The target was the DUF2087 domain-containing protein from Rhodoplanes roseus.

Target sequence: MKVERLARYFDAGGRLVRWPGKHSDRLSCLWVLWSRLPARAVMSEPAVNEALKAAHLFGDHVLLRRELVDLGLLARTPDGREYRRVEQPPPAEARALIRHLAVRAG

Starting nanobody, numbered sequentially along the chain: QVQLQESGGGLVQAGGSLRLSCAASGSISSGFAMGWYRQAPGKQRELVAVIYSGKIIYADSVKGRFTISRDNAKNTVYLQMDSLRPEDTAVYYCNAFNPLRPGGSYWGQGTQVTVSS

Here is the predicted structure of the unmutated complex.
């Protein structure tokens, strides 16, 4: 099933193990990272960086932060001092992946 | 689940000090980031300080005045607030989140801090 294939991008501890090659896979994985950030809260860039560093294994939190902003999952101020999670429902595929990983972590 | 209870808020004059406490109950582990956010009327809830994996991050506006600490044995996080200013007036919320789990954060009910001039 597609959700099980996507879940293989995350290790048993929940960390994204590699950056997917396929754009749709990237989007689903980014929604997983989005789901873990504090809702309705303004974070500093260092706080976002530490959350992303904890959540992946390939050493490129800047890529992940930029992708989250570019795809509209994070909003930031022009000076980069404030970040917030954009509150919107994830697409069905991303919701299924989020749910699957939560059950797996159990 | 995780439940958070803040205490220690109150009214204080500018230049004064307060110490906030947040007790966590339930299944909390070293994998949780714990910290404090604050919300002034008409504003968004904003980061004040967070501890995660031995690293501490402060908002620029509070560096040098506020100190966050954590007692893992009691699952409690503290915010020592010194040299308080009227602009520190807000409801202060304790937060716990796990960057590895979805649905990812827990919030307390908040404690009011009011700093009079």
């Amino acid at each position: 099933m597609k959700v099980e294939r996507l879940a293989r991008y995350f290790d048993a501890g929940g960390r994204l193990v590699r950056w997917p090659g396929k754009h749709s896979d990237r989007l689903s994985c980014l929604w997983v990272l989005w789901s873990r950030l504090p809702a309705r809260a303004v974070m500093s860039e260092p706080a976002v960086n530490e959350a992303l560093k904890a959540a992946h294994l390939f050493g490129d939190h800047v890529l992940l932060r930029r992708e989250l902003v570019d795809l509209g999952l994070l909003a930031r101020t022009p000076d980069g001092r404030e970040y917030r999670r954009v509150e919107q429902p994830p697409p069905a595929e991303a919701r299924a992946l989020i749910r699957h990983l939560a059950v797996r972590a159990g | 689940q995780v439940q958070l209870q803040e205490s220690g808020g109150g009214l204080v004059q500018a230049g004064g000090s307060l110490r906030l406490s947040c007790a966590a109950s339930g299944s909390i582990s070293s994998g949780f980031a714990m910290g404090w956010y604050r919300q002034a009327p008409g504003k968004q809830r904003e980061l004040v300080a967070v501890i995660y994996s031995g690293k501490i991050i402060y908002a620029d506006s509070v560096k040098g005045r506020f100190t966050i600490s954590r007692d893992n044995a009691k699952n409690t996080v503290y915010l020592q607030m010194d040299s308080l200013r009227p602009e520190d007036t807000a409801v202060y919320y304790c937060n716990a989140f796990n960057p590895l789990r979805p649905g990812g954060s827990y919030w307390g009910q908040g404690t009011q801090v009011t700093v009079s001039s």

Every structure and outcome here was predicted by computation, and none was measured in an experiment.

## Variant 1: L100Y

L100Y, in the binder's CDR3 loop, scored far below the starting design, which remained the baseline. Leucine had rested against target Arg15 and Ala55, whereas the tyrosine variant could not be placed reliably. The aromatic ring may have been too large for the site.

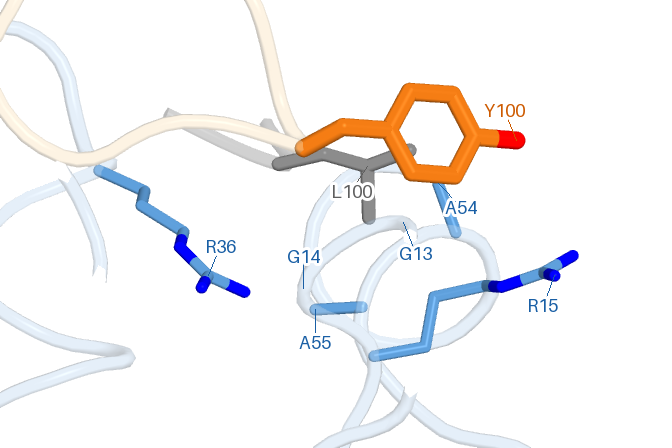
L100Y near target Arg15 and Ala55, with the old side chain gray, the new one orange and target residues blue. Each close-up shows one of several predicted models, with close polar atoms joined by dashes; the text goes by what most predictions agree on, which may be fewer bonds.

## Variant 2: P102G

P102G, also in CDR3, left predicted affinity about the same and was not kept. Proline had packed against target Ile98 and Ala102, while glycine only grazed target Ser35 and Arg36. Binder Leu100 also lost target Ala55, and binder Gly103 lost its backbone hydrogen bond with target Ser35. The contacts did not explain why these losses were tolerated.

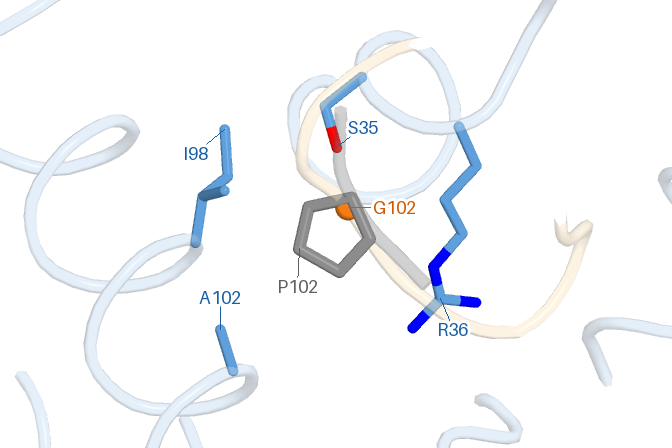
P102G with target Ser35, Arg36, Ile98 and Ala102.

## Variant 3: P102A

The calculation favored P102A, which became the baseline. Alanine exchanged proline's contacts for packing against target Ser35 and, unlike glycine, preserved the neighboring backbone hydrogen bond. A methyl group may have let the loop settle there without making it as flexible as glycine would.

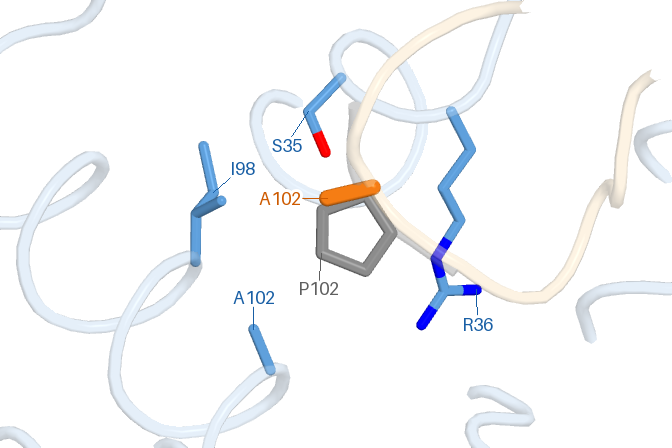
P102A with target Ser35, Arg36, Ile98 and Ala102.

## Variant 4: F97H

F97H, in CDR3, scored above the baseline and was carried forward. Phenylalanine had lain against target Pro38 and Ala51. Histidine kept Pro38, traded Ala51 for target Leu37 and formed a hydrogen bond to the backbone of target Arg36. A ring able both to pack and to hydrogen-bond probably suited this stretch, where a target helix gave way to a loop.

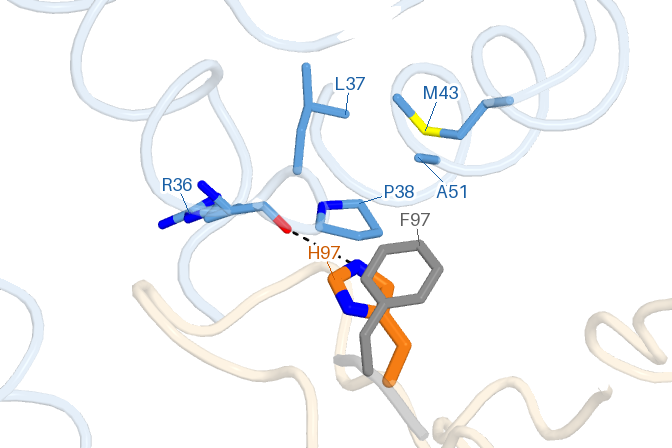
F97H with target Arg36, Leu37, Pro38 and Ala51.

## Variant 5: I57V

Predicted affinity was lower with I57V, in CDR2. Isoleucine had covered Pro46, Ala47 and Glu50 on a target helix. Valine, one carbon smaller, no longer reached Glu50, suggesting that the extra length improved the fit.

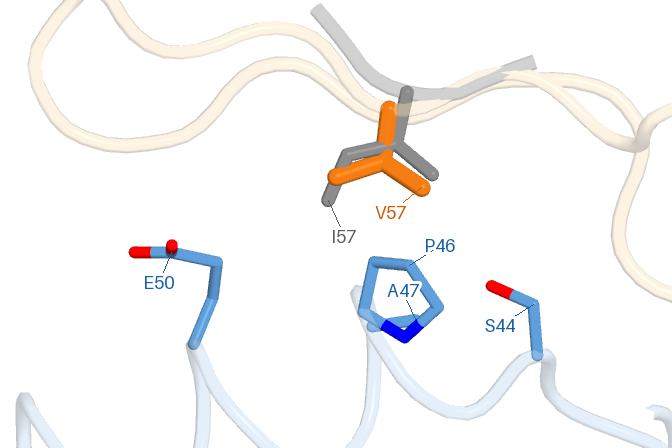
I57V beside target Pro46, Ala47 and Glu50.

## Variant 6: L100I

The CDR3 change L100I was strongly disfavored by the calculation. Leucine's packing against target Ala55 gave way to a hydrogen bond from the binder backbone to target Arg36. Binder Tyr52 also shifted from target Glu50 and Ala51 to Ala54. Since the two side chains are equal in size, isoleucine's branching next to the backbone was a plausible cause.

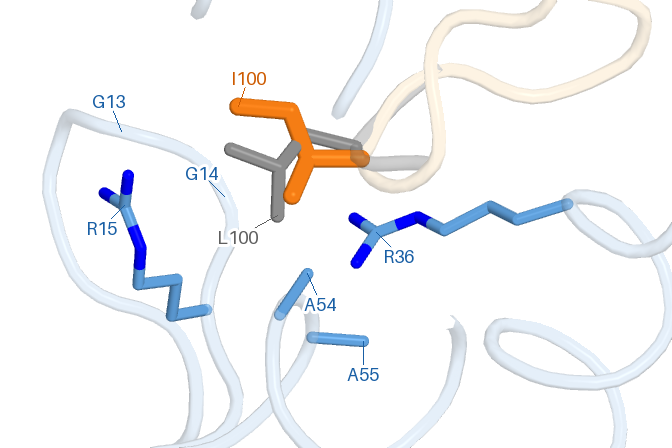
L100I with target Arg15, Arg36, Ala54 and Ala55.

## Variant 7: Y52W

By the model, Y52W in CDR2 made the nanobody much less likely to bind. Tyrosine had sat against target Glu50 and Ala51, while tryptophan met Ala54. The salt bridge from binder Asp60 to target Arg81 disappeared, as did the packing of binder His97 on target Leu37 and binder Ala102 on target Ser35. Such scattered losses suggested that the larger ring disturbed how the whole binder sat.

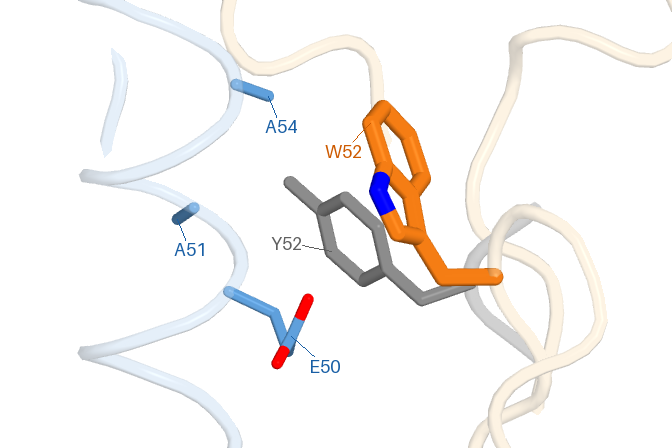
Y52W beside target Glu50, Ala51 and Ala54.

## Variant 8: R101E

R101E, a charge reversal in CDR3, was expected to hurt binding severely. Arginine had only brushed target Ser35, Arg36, Ala102 and Gly106, yet the glutamate variant had no dependable binding orientation. Those light contacts did not account for so large an effect, though repulsion from target Arg36 was one possibility.

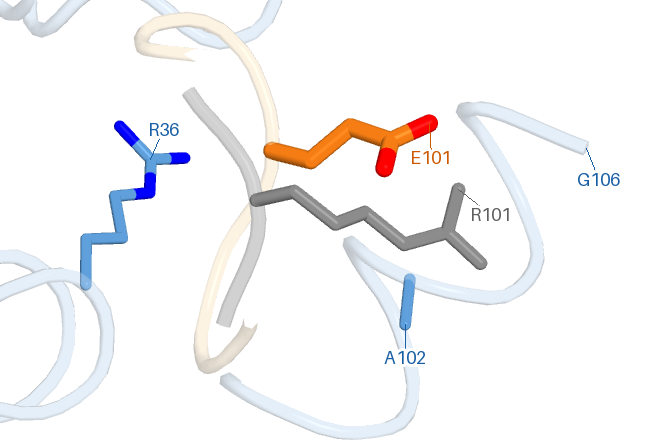
R101E laid onto the earlier design's pose, with target Arg36, Ala102 and Gly106.

## Variant 9: P99Q

With P99Q in CDR3, the design scored far below the baseline. Proline had contacted target Ala54, and the model could not settle on a complex for glutamine. Proline restricts the backbone, so it may have held the loop in a shape that fitted the target.

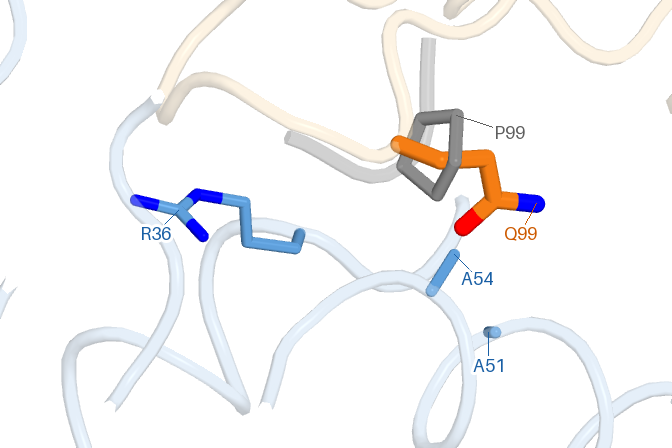
P99Q with target Arg36, Ala51 and Ala54.

## Variant 10: A33M

A33M, in CDR1, was expected to help binding and joined P102A and F97H in the baseline. Alanine had made no consistent contact, but methionine reached target Ala51, which binder Tyr52 gave up. Binder Arg101 also gained packing against target Ala105. The long, flexible, nonpolar side chain probably filled space left open above the small target alanine.

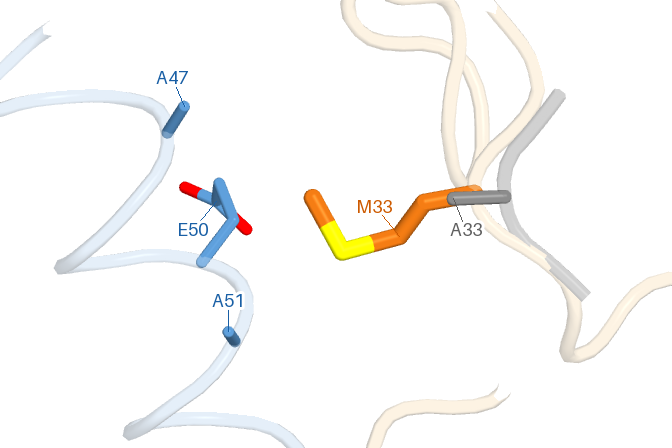
A33M beside target Ala47, Glu50 and Ala51.

## Variant 11: L100V

L100V, in CDR3, scored below the new baseline. Leucine's packing against target Ala55 was reduced to glancing contacts with that residue and its surroundings. Valine is shorter and branches early like isoleucine, so the site appeared to need both the reach and the shape of leucine.

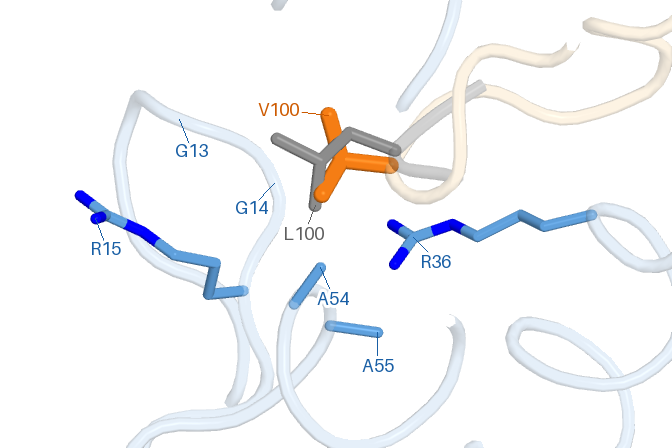
L100V with target Gly13, Gly14, Arg15, Arg36, Ala54 and Ala55.

## Variant 12: I57Y

The calculation disfavored I57Y in CDR2. In this baseline isoleucine lay against target Pro46 and Ala47. Tyrosine kept Pro46 but left Ala47 to pack and hydrogen-bond with target Glu50. Binder Met33 picked up Ala47, while binder Lys55 lost its packing on Glu50. The new hydrogen bond apparently did not repay the rearrangement.

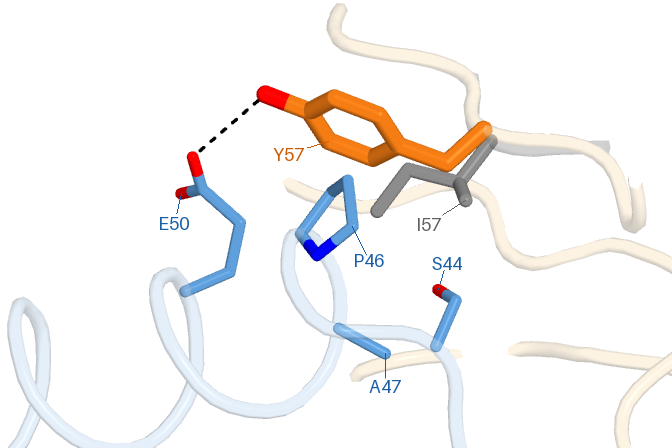
I57Y beside target Pro46, Ala47 and Glu50.

## Variant 13: G103I

G103I, in CDR3, lowered predicted affinity. Glycine had shared a backbone-to-backbone hydrogen bond with target Ser35, and isoleucine made no lasting contact. P102G had lost the same bond without a net penalty, so added bulk or reduced backbone freedom may also have mattered here.

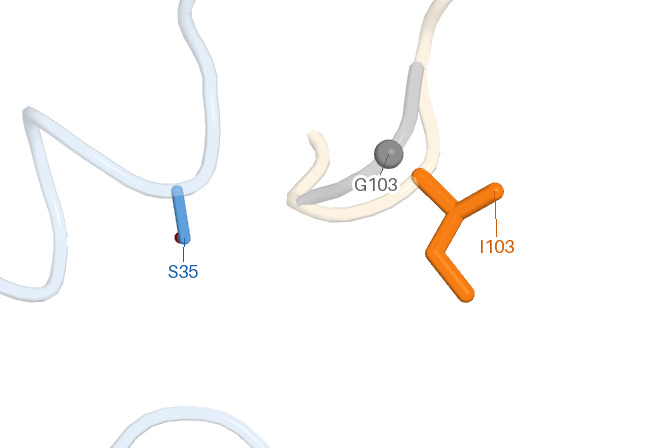
G103I with target Ser35.

## Variant 14: I57A

The CDR2 variant I57A was less likely to bind than the baseline, by the model. Alanine retained target Pro46 but lost Ala47, and binder Trp107 lost target Ala41. Binder Met33, Val50 and Leu100 gained contacts with target Glu50, Ala47 and Arg15, respectively, but these seemed not to replace isoleucine's packing.

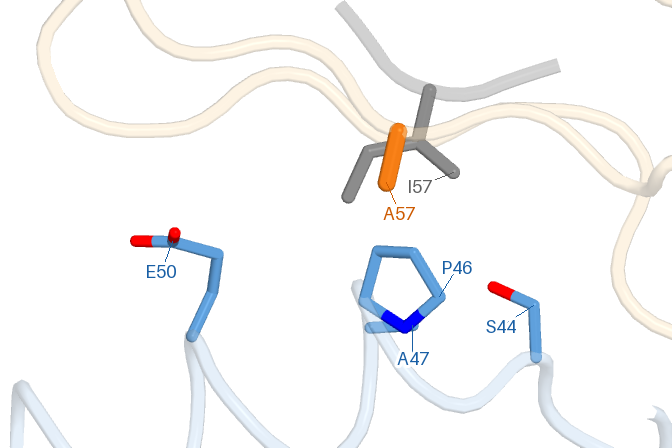
I57A beside target Pro46, Ala47 and Glu50.

## Variant 15: Y52F

Y52F, in CDR2, scored about level with the baseline, and tyrosine was retained. Phenylalanine kept the packing against target Glu50 and added Ala54. Together with the tryptophan result, this suggested that ring size mattered more than the hydroxyl group.

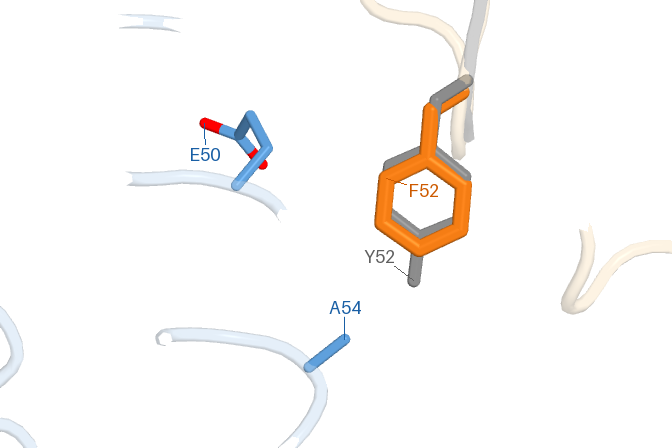
Y52F beside target Glu50 and Ala54.

## Variant 16: I57G

Predicted affinity was far lower with I57G in CDR2. Without a side chain, the position lost target Pro46 and Ala47 and found no stable partner. The penalty exceeded those for valine and alanine, consistent with a need for nonpolar packing here, though glycine may also have loosened the backbone.

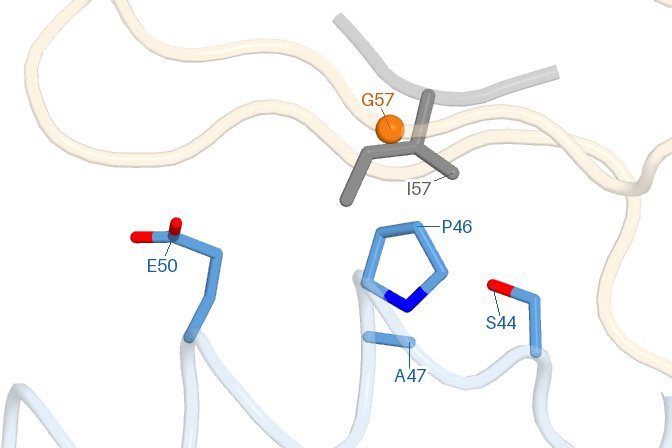
I57G beside target Pro46, Ala47 and Glu50.

## Variant 17: K55S

K55S, in CDR2, made little difference to predicted binding and was not adopted. Lysine had packed against target Glu50 and formed a salt bridge with it, but also lay near the like charge of target Lys53. Serine only skimmed Glu50. Losing an attraction and a repulsion together may have roughly canceled out.

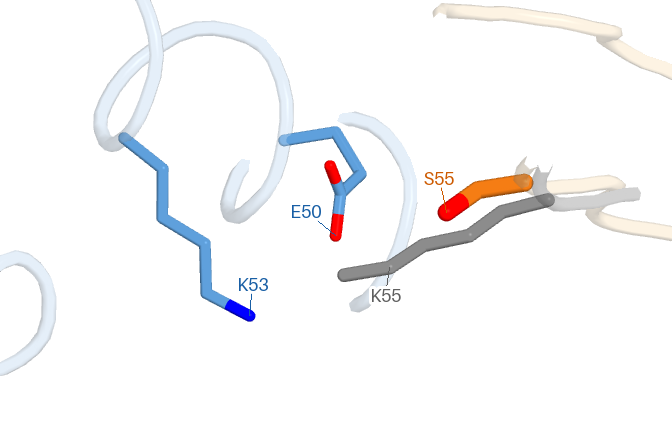
K55S with target Glu50 and Lys53.

## Variant 18: K55L

At the same position, K55L scored far below the baseline. The binder adopted a different pose, with leucine against target Ala102 instead of lysine against Glu50. Since serine had been tolerated, the missing salt bridge was unlikely to be the whole cause. A hydrophobic group may have been poorly suited to this charged patch.

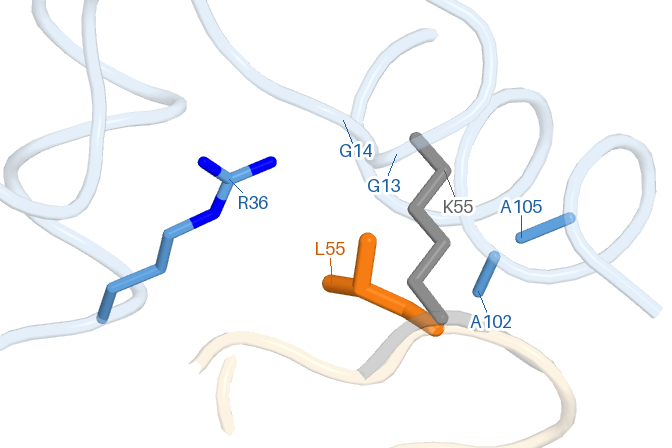
K55L with the old binder laid onto the new pose, showing target Gly13, Gly14, Arg36, Ala102 and Ala105.

## The resulting design

The best design was variant 10, carrying A33M, F97H and P102A. It scored far above the starting nanobody, and its interface was predicted with confidence.

Final sequence: QVQLQESGGGLVQAGGSLRLSCAASGSISSGFMMGWYRQAPGKQRELVAVIYSGKIIYADSVKGRFTISRDNAKNTVYLQMDSLRPEDTAVYYCNAHNPLRAGGSYWGQGTQVTVSS

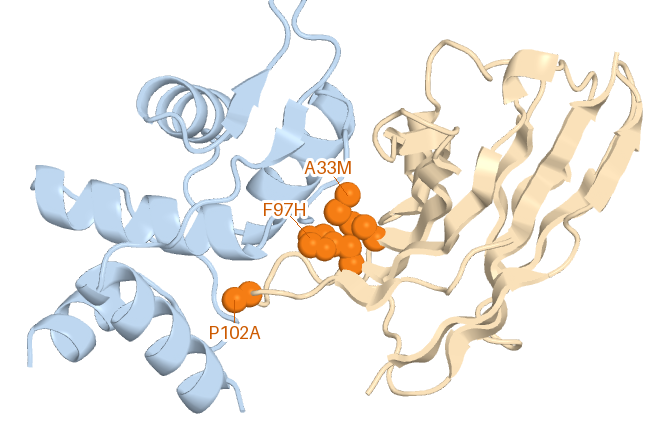
The final complex, with the target pale blue, the binder pale orange and side chains that differ from the start as orange spheres.

## What the predictions favored

The modelled interface rested partly on the binder's framework. Binder Arg45 and Leu47 formed backbone hydrogen bonds with target Val42, which binder Gln44 also touched. Binder Tyr37 and Trp107 lay against target Ala41, and binder Asp60 paired with target Arg81. These positions were never varied, nor was binder Glu46, which sat near the like charge of target Glu82.

Along the target helix from Pro46 to Ala55, the predictions favored closely sized, largely nonpolar binder side chains: methionine at 33, tyrosine or phenylalanine at 52, isoleucine at 57, proline at 99 and leucine at 100. Binder position 55 accepted polar lysine or serine. Against target Ser35 to Pro38, the preference was for a hydrogen-bonding histidine at binder position 97 and small residues further along the loop, alanine at 102 and glycine at 103, with arginine retained at 101.

The binder changes to avoid, by these predictions, were tryptophan at 52, leucine at 55, smaller side chains or tyrosine at 57, glutamine at 99, tyrosine or early-branching side chains at 100, a negative charge at 101 and bulk at 103.